Variants of a nanobody designed against the mRNA interferase YoeB

The target was the mRNA interferase YoeB from Candidatus Daviesbacteria.

Target sequence: MKPMRPKQILYTSHFLRQIKKIPGEEKKLLGKFEKIFRQDCFDCRLKTHKLSGKLDGFWACSVSYKTRILFEVGKDNVVTLNDIGSHDIYK

Starting nanobody, numbered sequentially rather than by an antibody scheme: EVQLVESGGGLVKPGGSLRLSCAASGFAVSDYTNAWFRQAPGKEREFVSAIYILGGTDYADSVKGRFTISRDNAKNSLYLQMNSLRAEDTAVYYCAASPGGTGESFGTGNAVWGQGTLVTVSS

Predicted starting complex, target first:
Amino acid sequence: MKPMRPKQILYTSHFLRQIKKIPGEEKKLLGKFEKIFRQDCFDCRLKTHKLSGKLDGFWACSVSYKTRILFEVGKDNVVTLNDIGSHDIYK
Amino acid sequence: EVQLVESGGGLVKPGGSLRLSCAASGFAVSDYTNAWFRQAPGKEREFVSAIYILGGTDYADSVKGRFTISRDNAKNSLYLQMNSLRAEDTAVYYCAASPGGTGESFGTGNAVWGQGTLVTVSS
Repeated sequence: MKPMRPKQILYTSHFLRQIKKIPGEEKKLLGKFEKIFRQDCFDCRLKTHKLSGKLDGFWACSVSYKTRILFEVGKDNVVTLNDIGSHDIYK
Repeated sequence: EVQLVESGGGLVKPGGSLRLSCAASGFAVSDYTNAWFRQAPGKEREFVSAIYILGGTDYADSVKGRFTISRDNAKNSLYLQMNSLRAEDTAVYYCAASPGGTGESFGTGNAVWGQGTLVTVSS
């Protein structure tokens, strides 16, 4: 994947509600994740992959073994974070 | 009512330190991207530092290693620790909050801005 630095990162209302449910331990990992993601959302450490089918047009990446983020890449490298949680985010 | 109020500005000698504070009311700082900007006389407002919703931080190249942004969710406040100050750091400093995740794009009408606090670095 070519590196991609997001020009802007947007957070949906759903995403903001979901991050409040993340345990404090995991919240430290979110800061580290965000720093990597902001430099290159396709960084190999994030295990970013494109989704298909029902979730066509979305990407998934890893904050930790158990925590994933669902996002979209829009025009002009504007990235939207749509959901965060366990494997249930793929429902 | 949604409001940001900066404090901690003042006159300091080169090489000195200041800590700026930004108290928020009417919203929780933890739900926003929070940032510091500055504007020197005759210059455009420029980005200084941000702390994002997930806790990641960013700094302008001119302040990296000297300035530290932080956020205290319990006090609903944003801070900027400024060390090794230089004459070039003289400016009015503004804190800002962007609802809904607008990061570096604080120029939109959705951002909340403070009134500013003056920092003067001079012998």

Every structure and every effect on binding here came from computational prediction, not from measurement.

The first step modeled G56L with G101I, and the pair appeared to impair predicted binding. In the starting design, G56 in CDR2 hydrogen-bonded through its backbone to target E34, while G101 in CDR3 grazed target I9, L10 and Y11. The variant could not be placed reliably on the target. Bulky side chains may have crowded spots where glycine had fit, but neither change could be blamed alone. The starting design remained the incumbent, the best so far and the base for the next step.

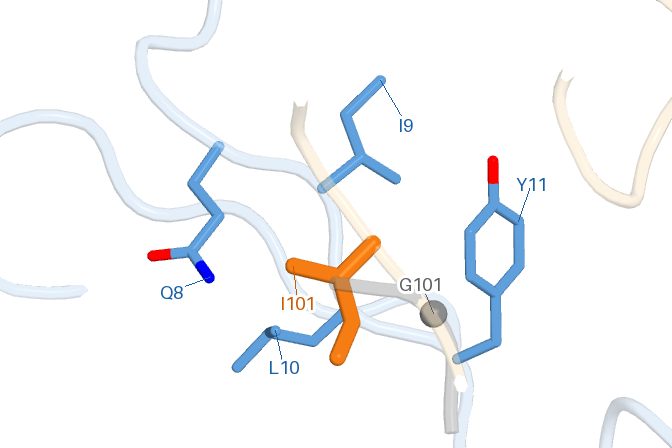
G101I laid onto the earlier design's pose, with the old residue gray, the new one orange and target Q8, I9, L10 and Y11 blue. Only one of the repeated predictions is pictured each time, with dashes for its possible hydrogen bonds; a bond that most other predictions lack is treated as absent in the text.

Under G109P, the interface was predicted to become neither stronger nor weaker. This CDR3 position had no lasting contact with the target as glycine or proline. Elsewhere, binder D31 lost its salt bridge to target K20 and binder I53 lost its packing against target L16, at no evident net cost. The change was not kept.

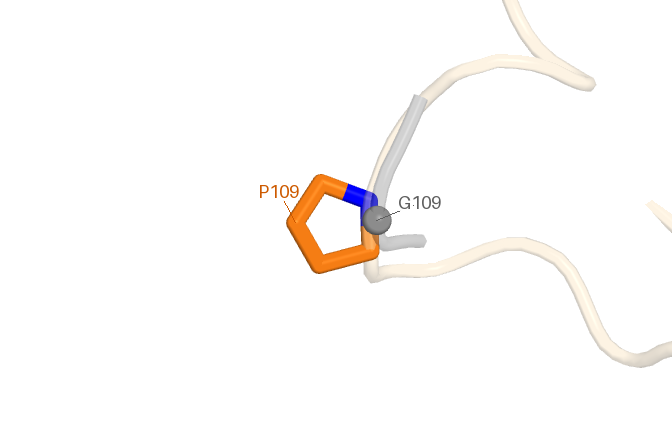
G109P, with the old binder laid onto the new pose and no target residue near enough to draw.

Relative to the incumbent, D58L left the predicted association about the same. D58 in CDR2 had only brushed target R5, and leucine found no regular partner. The salt bridge from binder D31 to target K20 dropped out again, and the incumbent stayed.

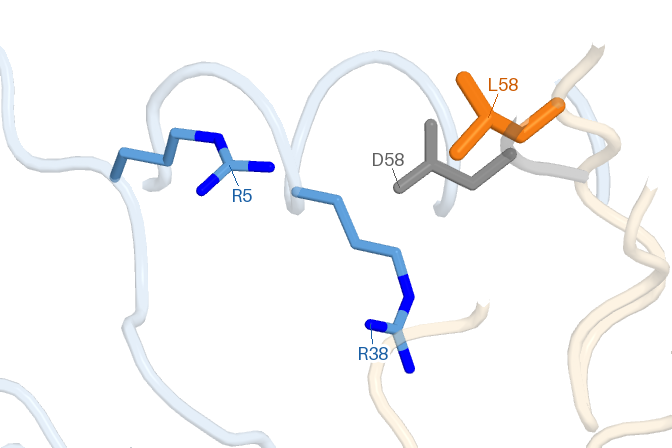
D58L with target R5 and R38.

Next came G55I, which appeared to impair binding in the model. G55 in CDR2 had made a backbone hydrogen bond to target E34, and with isoleucine there was no trustworthy bound arrangement. Glycine adopts backbone angles that a beta-branched residue tolerates poorly, so the loop may have lost the shape needed for that bond. The glycine was retained.

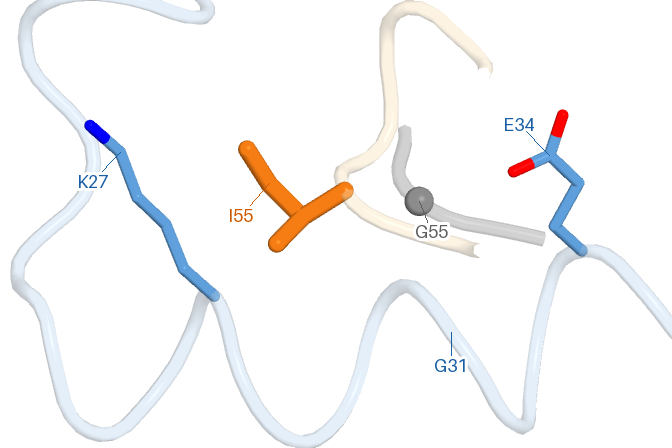
G55I with target K27, G31 and E34.

With G100D, the computed interface became neither stronger nor weaker. G100 in CDR3 had lightly touched target Y11 and L16, and the aspartate just as lightly touched target Q8 through Y11. Binder T102 picked up packing against target Q8, but this brought no clear advantage, and the change was set aside.

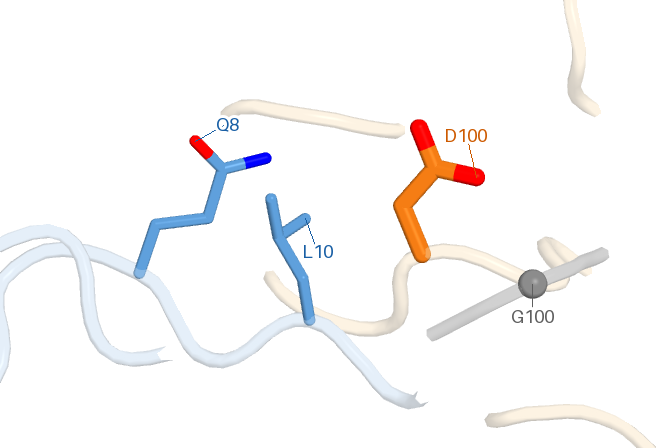
G100D with target Q8 and L10, the old binder laid onto the new pose.

Compared with the incumbent, T102G plus E104Y did not appreciably alter the modeled association. Neither CDR3 residue had held a consistent contact. Afterward, G102 skimmed target I9 and R38, while the tyrosine ring found nothing to settle against. The contacts of binder D31 with target K20 and binder I53 with target L16 were lost. Neither change was carried forward.

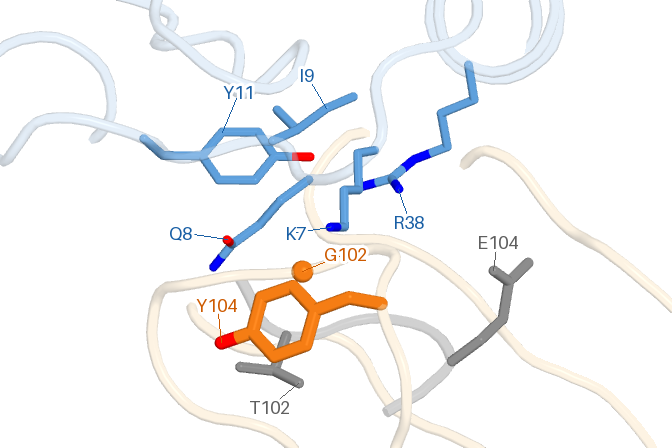
T102G and E104Y with target K7, Q8, I9, Y11 and R38, the old binder laid onto the new pose.

L54Q and G101D were modeled together and appeared to impair predicted binding. L54 in CDR2 had nestled against F15, I19, L30, F33 and E34 on the target's helices, with its backbone hydrogen-bonded to target E34 and the backbone of target G31. Binder G101 had made only glancing contact. No dependable complex emerged for the variant. A polar amide probably suited that largely hydrophobic patch poorly, although the new charge at 101 could also have contributed. Both were dropped.

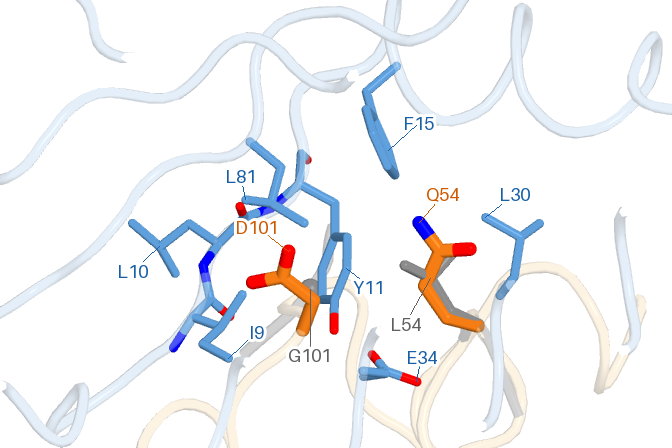
L54Q and G101D laid onto the earlier design's pose, with target I9, L10, Y11, F15, L30, E34 and L81.

Under L54T with T102I, the interface was expected to weaken. Binder T102 had no regular contact to lose, whereas L54 had been closely packed, and the variant's position on the target was uncertain. Threonine is shorter and more polar than leucine and plausibly filled the patch less well, but the step did not separate the two changes. The incumbent stood.

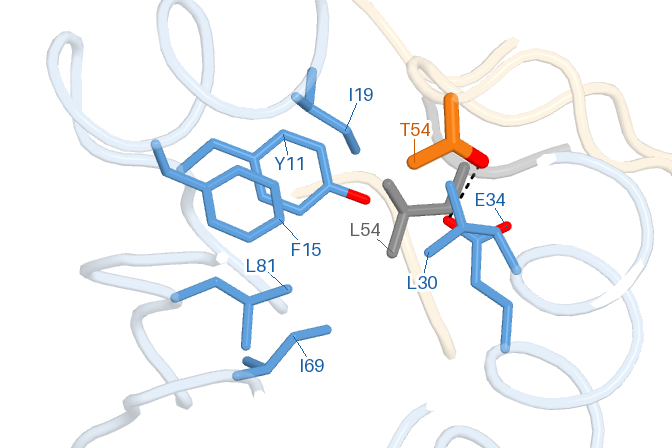
L54T with target Y11, F15, I19, L30, E34, I69 and L81.

Relative to the incumbent, I53G weakened the predicted association. I53 in CDR2 had rested against target Y11 and L16, and the glycine variant gave no convincing binding mode. Removing the side chain presumably cost hydrophobic contact and may have loosened the loop next to binder L54. The change was rejected.

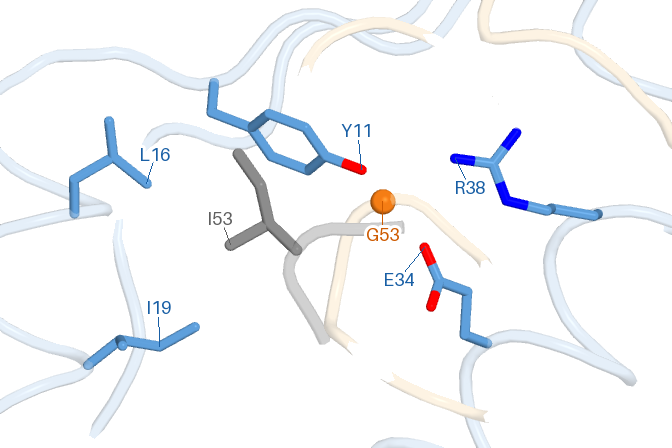
I53G with target Y11, L16, I19, E34 and R38.

The next step modeled I53V, and it appeared to enhance predicted binding. Valine kept the packing against target Y11 but no longer packed against L16. Together with the glycine result, this suggested that the position favored a compact, branched hydrophobic side chain, though the contacts did not show why valine beat isoleucine. The I53V design became the incumbent.

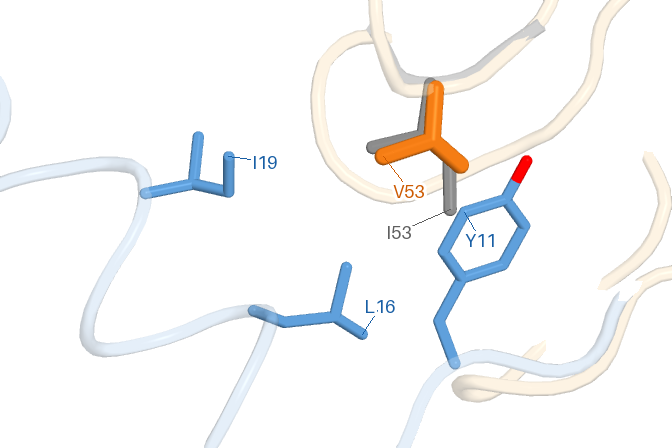
I53V with target Y11, L16 and I19.

With L54H and G55L, the modeled interface became much weaker. Binder L54 had covered the hydrophobic patch, and both positions had made backbone hydrogen bonds to target E34. The variant could not be docked with any certainty. A polar ring in place of leucine and added bulk in place of glycine were both plausible causes, and neither was kept.

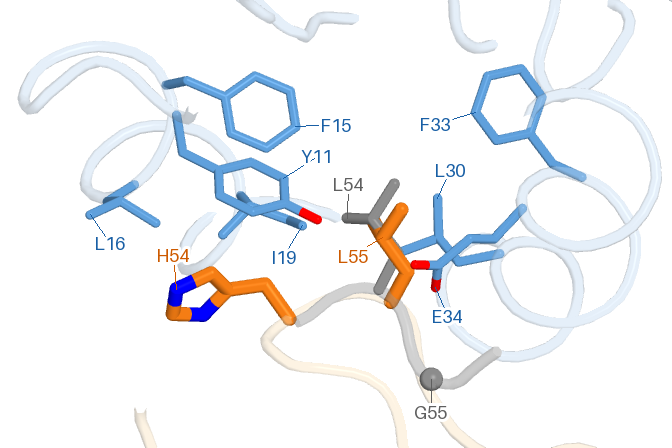
L54H and G55L with target Y11, F15, L16, I19, L30, F33 and E34.

Against the incumbent, L54H with E104T greatly weakened the predicted association. Again there was no reliable complex to inspect. Binder E104 had not engaged the target and G55 was intact this time, so the loss of leucine packing was the likelier cause, although L54H was never tried alone. The pair was discarded.

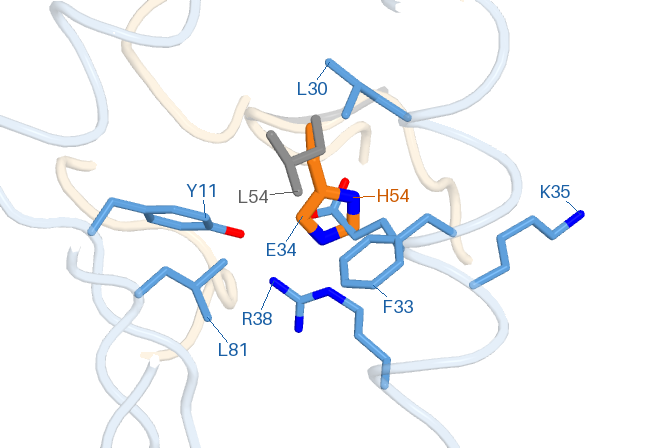
L54H laid onto the earlier design's pose, with target Y11, L30, F33, E34, K35, R38 and L81.

When G101A was modeled, it appeared to leave binding essentially unaffected. In the incumbent, G101 just grazed target L10, and alanine grazed target R38 instead. A methyl group therefore seemed tolerable in this part of CDR3 without adding useful packing, and the glycine stayed.

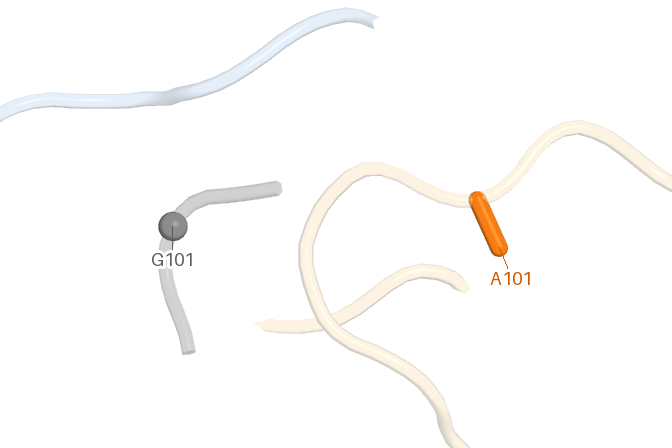
G101A, with the old binder laid onto the new pose and no target residue within drawing distance.

Under T102S, the interface was predicted to hold about the same strength. Binder T102 had no persistent contact, and serine, which keeps the hydroxyl but lacks the methyl, made only marginal contact with target Q8 and I9. The threonine was retained.

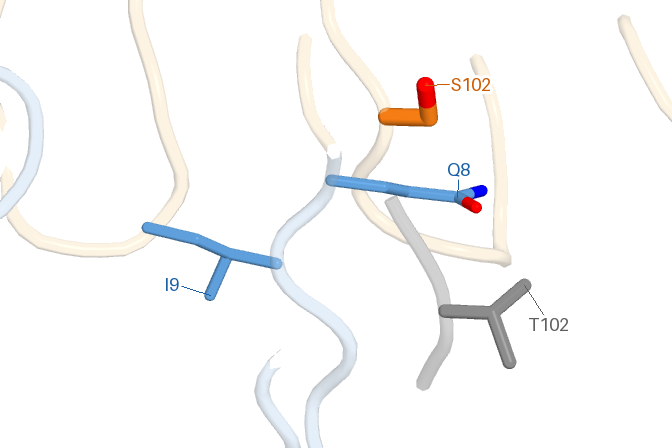
T102S with target Q8 and I9, the old binder laid onto the new pose.

Relative to the incumbent, L54G with T102M sharply weakened the computed association. Glycine left no side chain to pack against target F15, I19, L30 and F33, while methionine replaced a threonine that had no fixed partner. The bound geometry was too uncertain to read. An emptied hydrophobic patch would fit the other results at binder position 54, though the methionine could not be cleared of blame. The incumbent was unchanged.

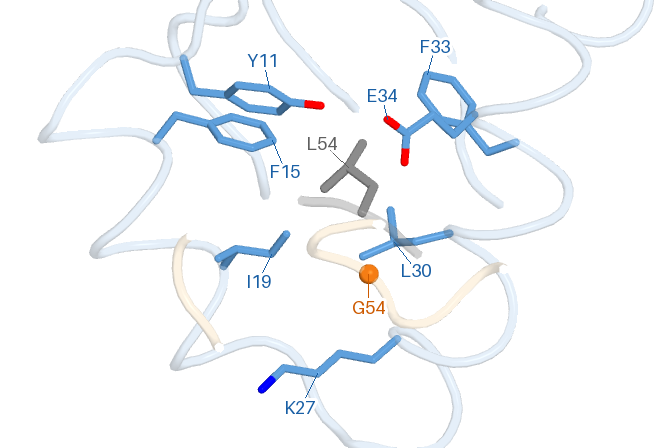
L54G with target Y11, F15, I19, K27, L30, F33 and E34.

N34L and G56S were then modeled together in the binder, and they appeared to enhance predicted binding greatly. S56 kept the backbone hydrogen bond that glycine had made to target E34, added hydrogen bonds to target E34 and R38, and packed against target G31, E34 and K35. Elsewhere, binder V53 gained a backbone hydrogen bond to target E34, binder D58 a salt bridge with target R38, and binder T102 a hydrogen bond to the backbone of target K7.

A small hydroxyl side chain, able to donate and accept hydrogen bonds, plausibly suited this charged helix face better than the leucine tried there earlier. Binder position 34, in CDR1, made no sustained target contact before or after, but it could have influenced how the loops sat, so the credit belonged to the pair. Both changes joined I53V in the new incumbent.

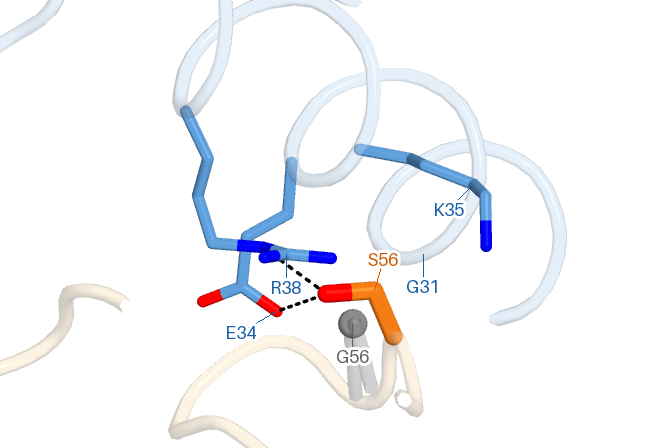
G56S with target G31, E34, K35 and R38.

Under G109P, now made on this incumbent, the predicted interface became stronger. Position 109 still had no stable contact with the target, but binder T102 and S105 each gained a hydrogen bond to target Q8. Proline restricts the backbone and may have steadied CDR3 against the target's strand. The same change had made little difference earlier, so its benefit apparently depended on the changes adopted since. It was kept.

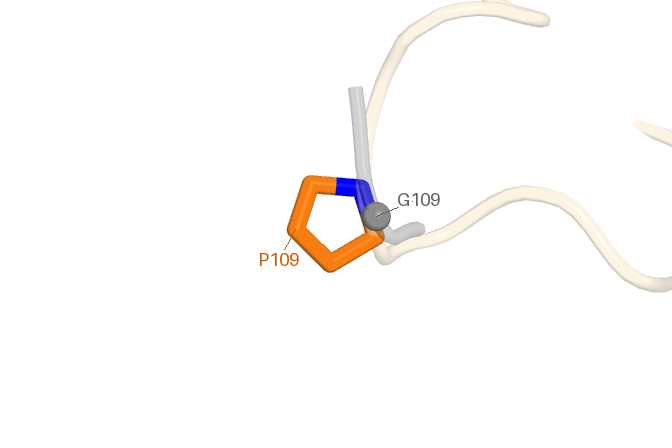
G109P, with no target residue close enough to be shown.

The best design overall carried N34L, I53V, G56S and G109P. It ranked far above the start in predicted binding, and its interface was modeled with confidence.

Final sequence: EVQLVESGGGLVKPGGSLRLSCAASGFAVSDYTLAWFRQAPGKEREFVSAIYVLGSTDYADSVKGRFTISRDNAKNSLYLQMNSLRAEDTAVYYCAASPGGTGESFGTPNAVWGQGTLVTVSS

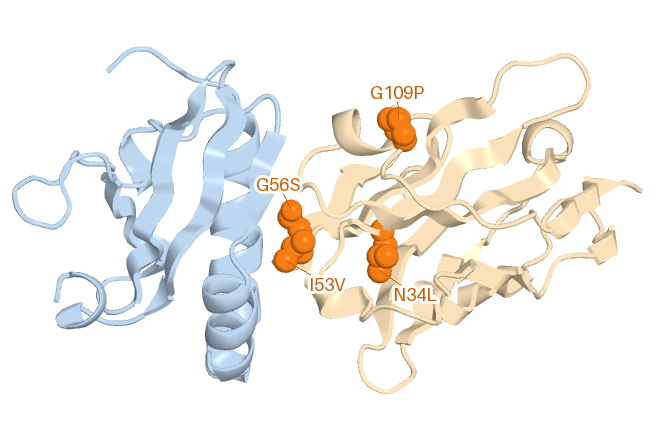
The whole final complex, with the target pale blue, the binder pale orange and the side chains that differ from the start as orange spheres.

For this target, the predictions favored a binder anchored by CDR2 on the helices. They preferred leucine at 54 against target F15, I19, L30 and F33, a compact valine at 53 against target Y11, glycine at 55, and a small hydrogen-bonding serine at 56, which was tested only alongside leucine at binder position 34. Target E34 was the polar hub, hydrogen-bonding to the binder backbone from 53 through 56. Around it, binder Y52 lay against target E34 and R38, the backbone of binder T57 bonded to target K35, and binder aspartates D58 and D31 paired with target R38 and K20, although the K20 bridge had seemed dispensable in early variants.

CDR3 supplied a second, mostly polar contact along target K7, Q8 and I9, through the backbone of G101 and the hydroxyl-bearing T102 and S105, with P109 apparently helping indirectly. The predictions argued against stripping the side chain from 53 or putting bulk at 55. They also disfavored every variant with a polar residue or glycine at 54, and the one with large hydrophobic residues at both 56 and 101, though that evidence came entirely from paired changes.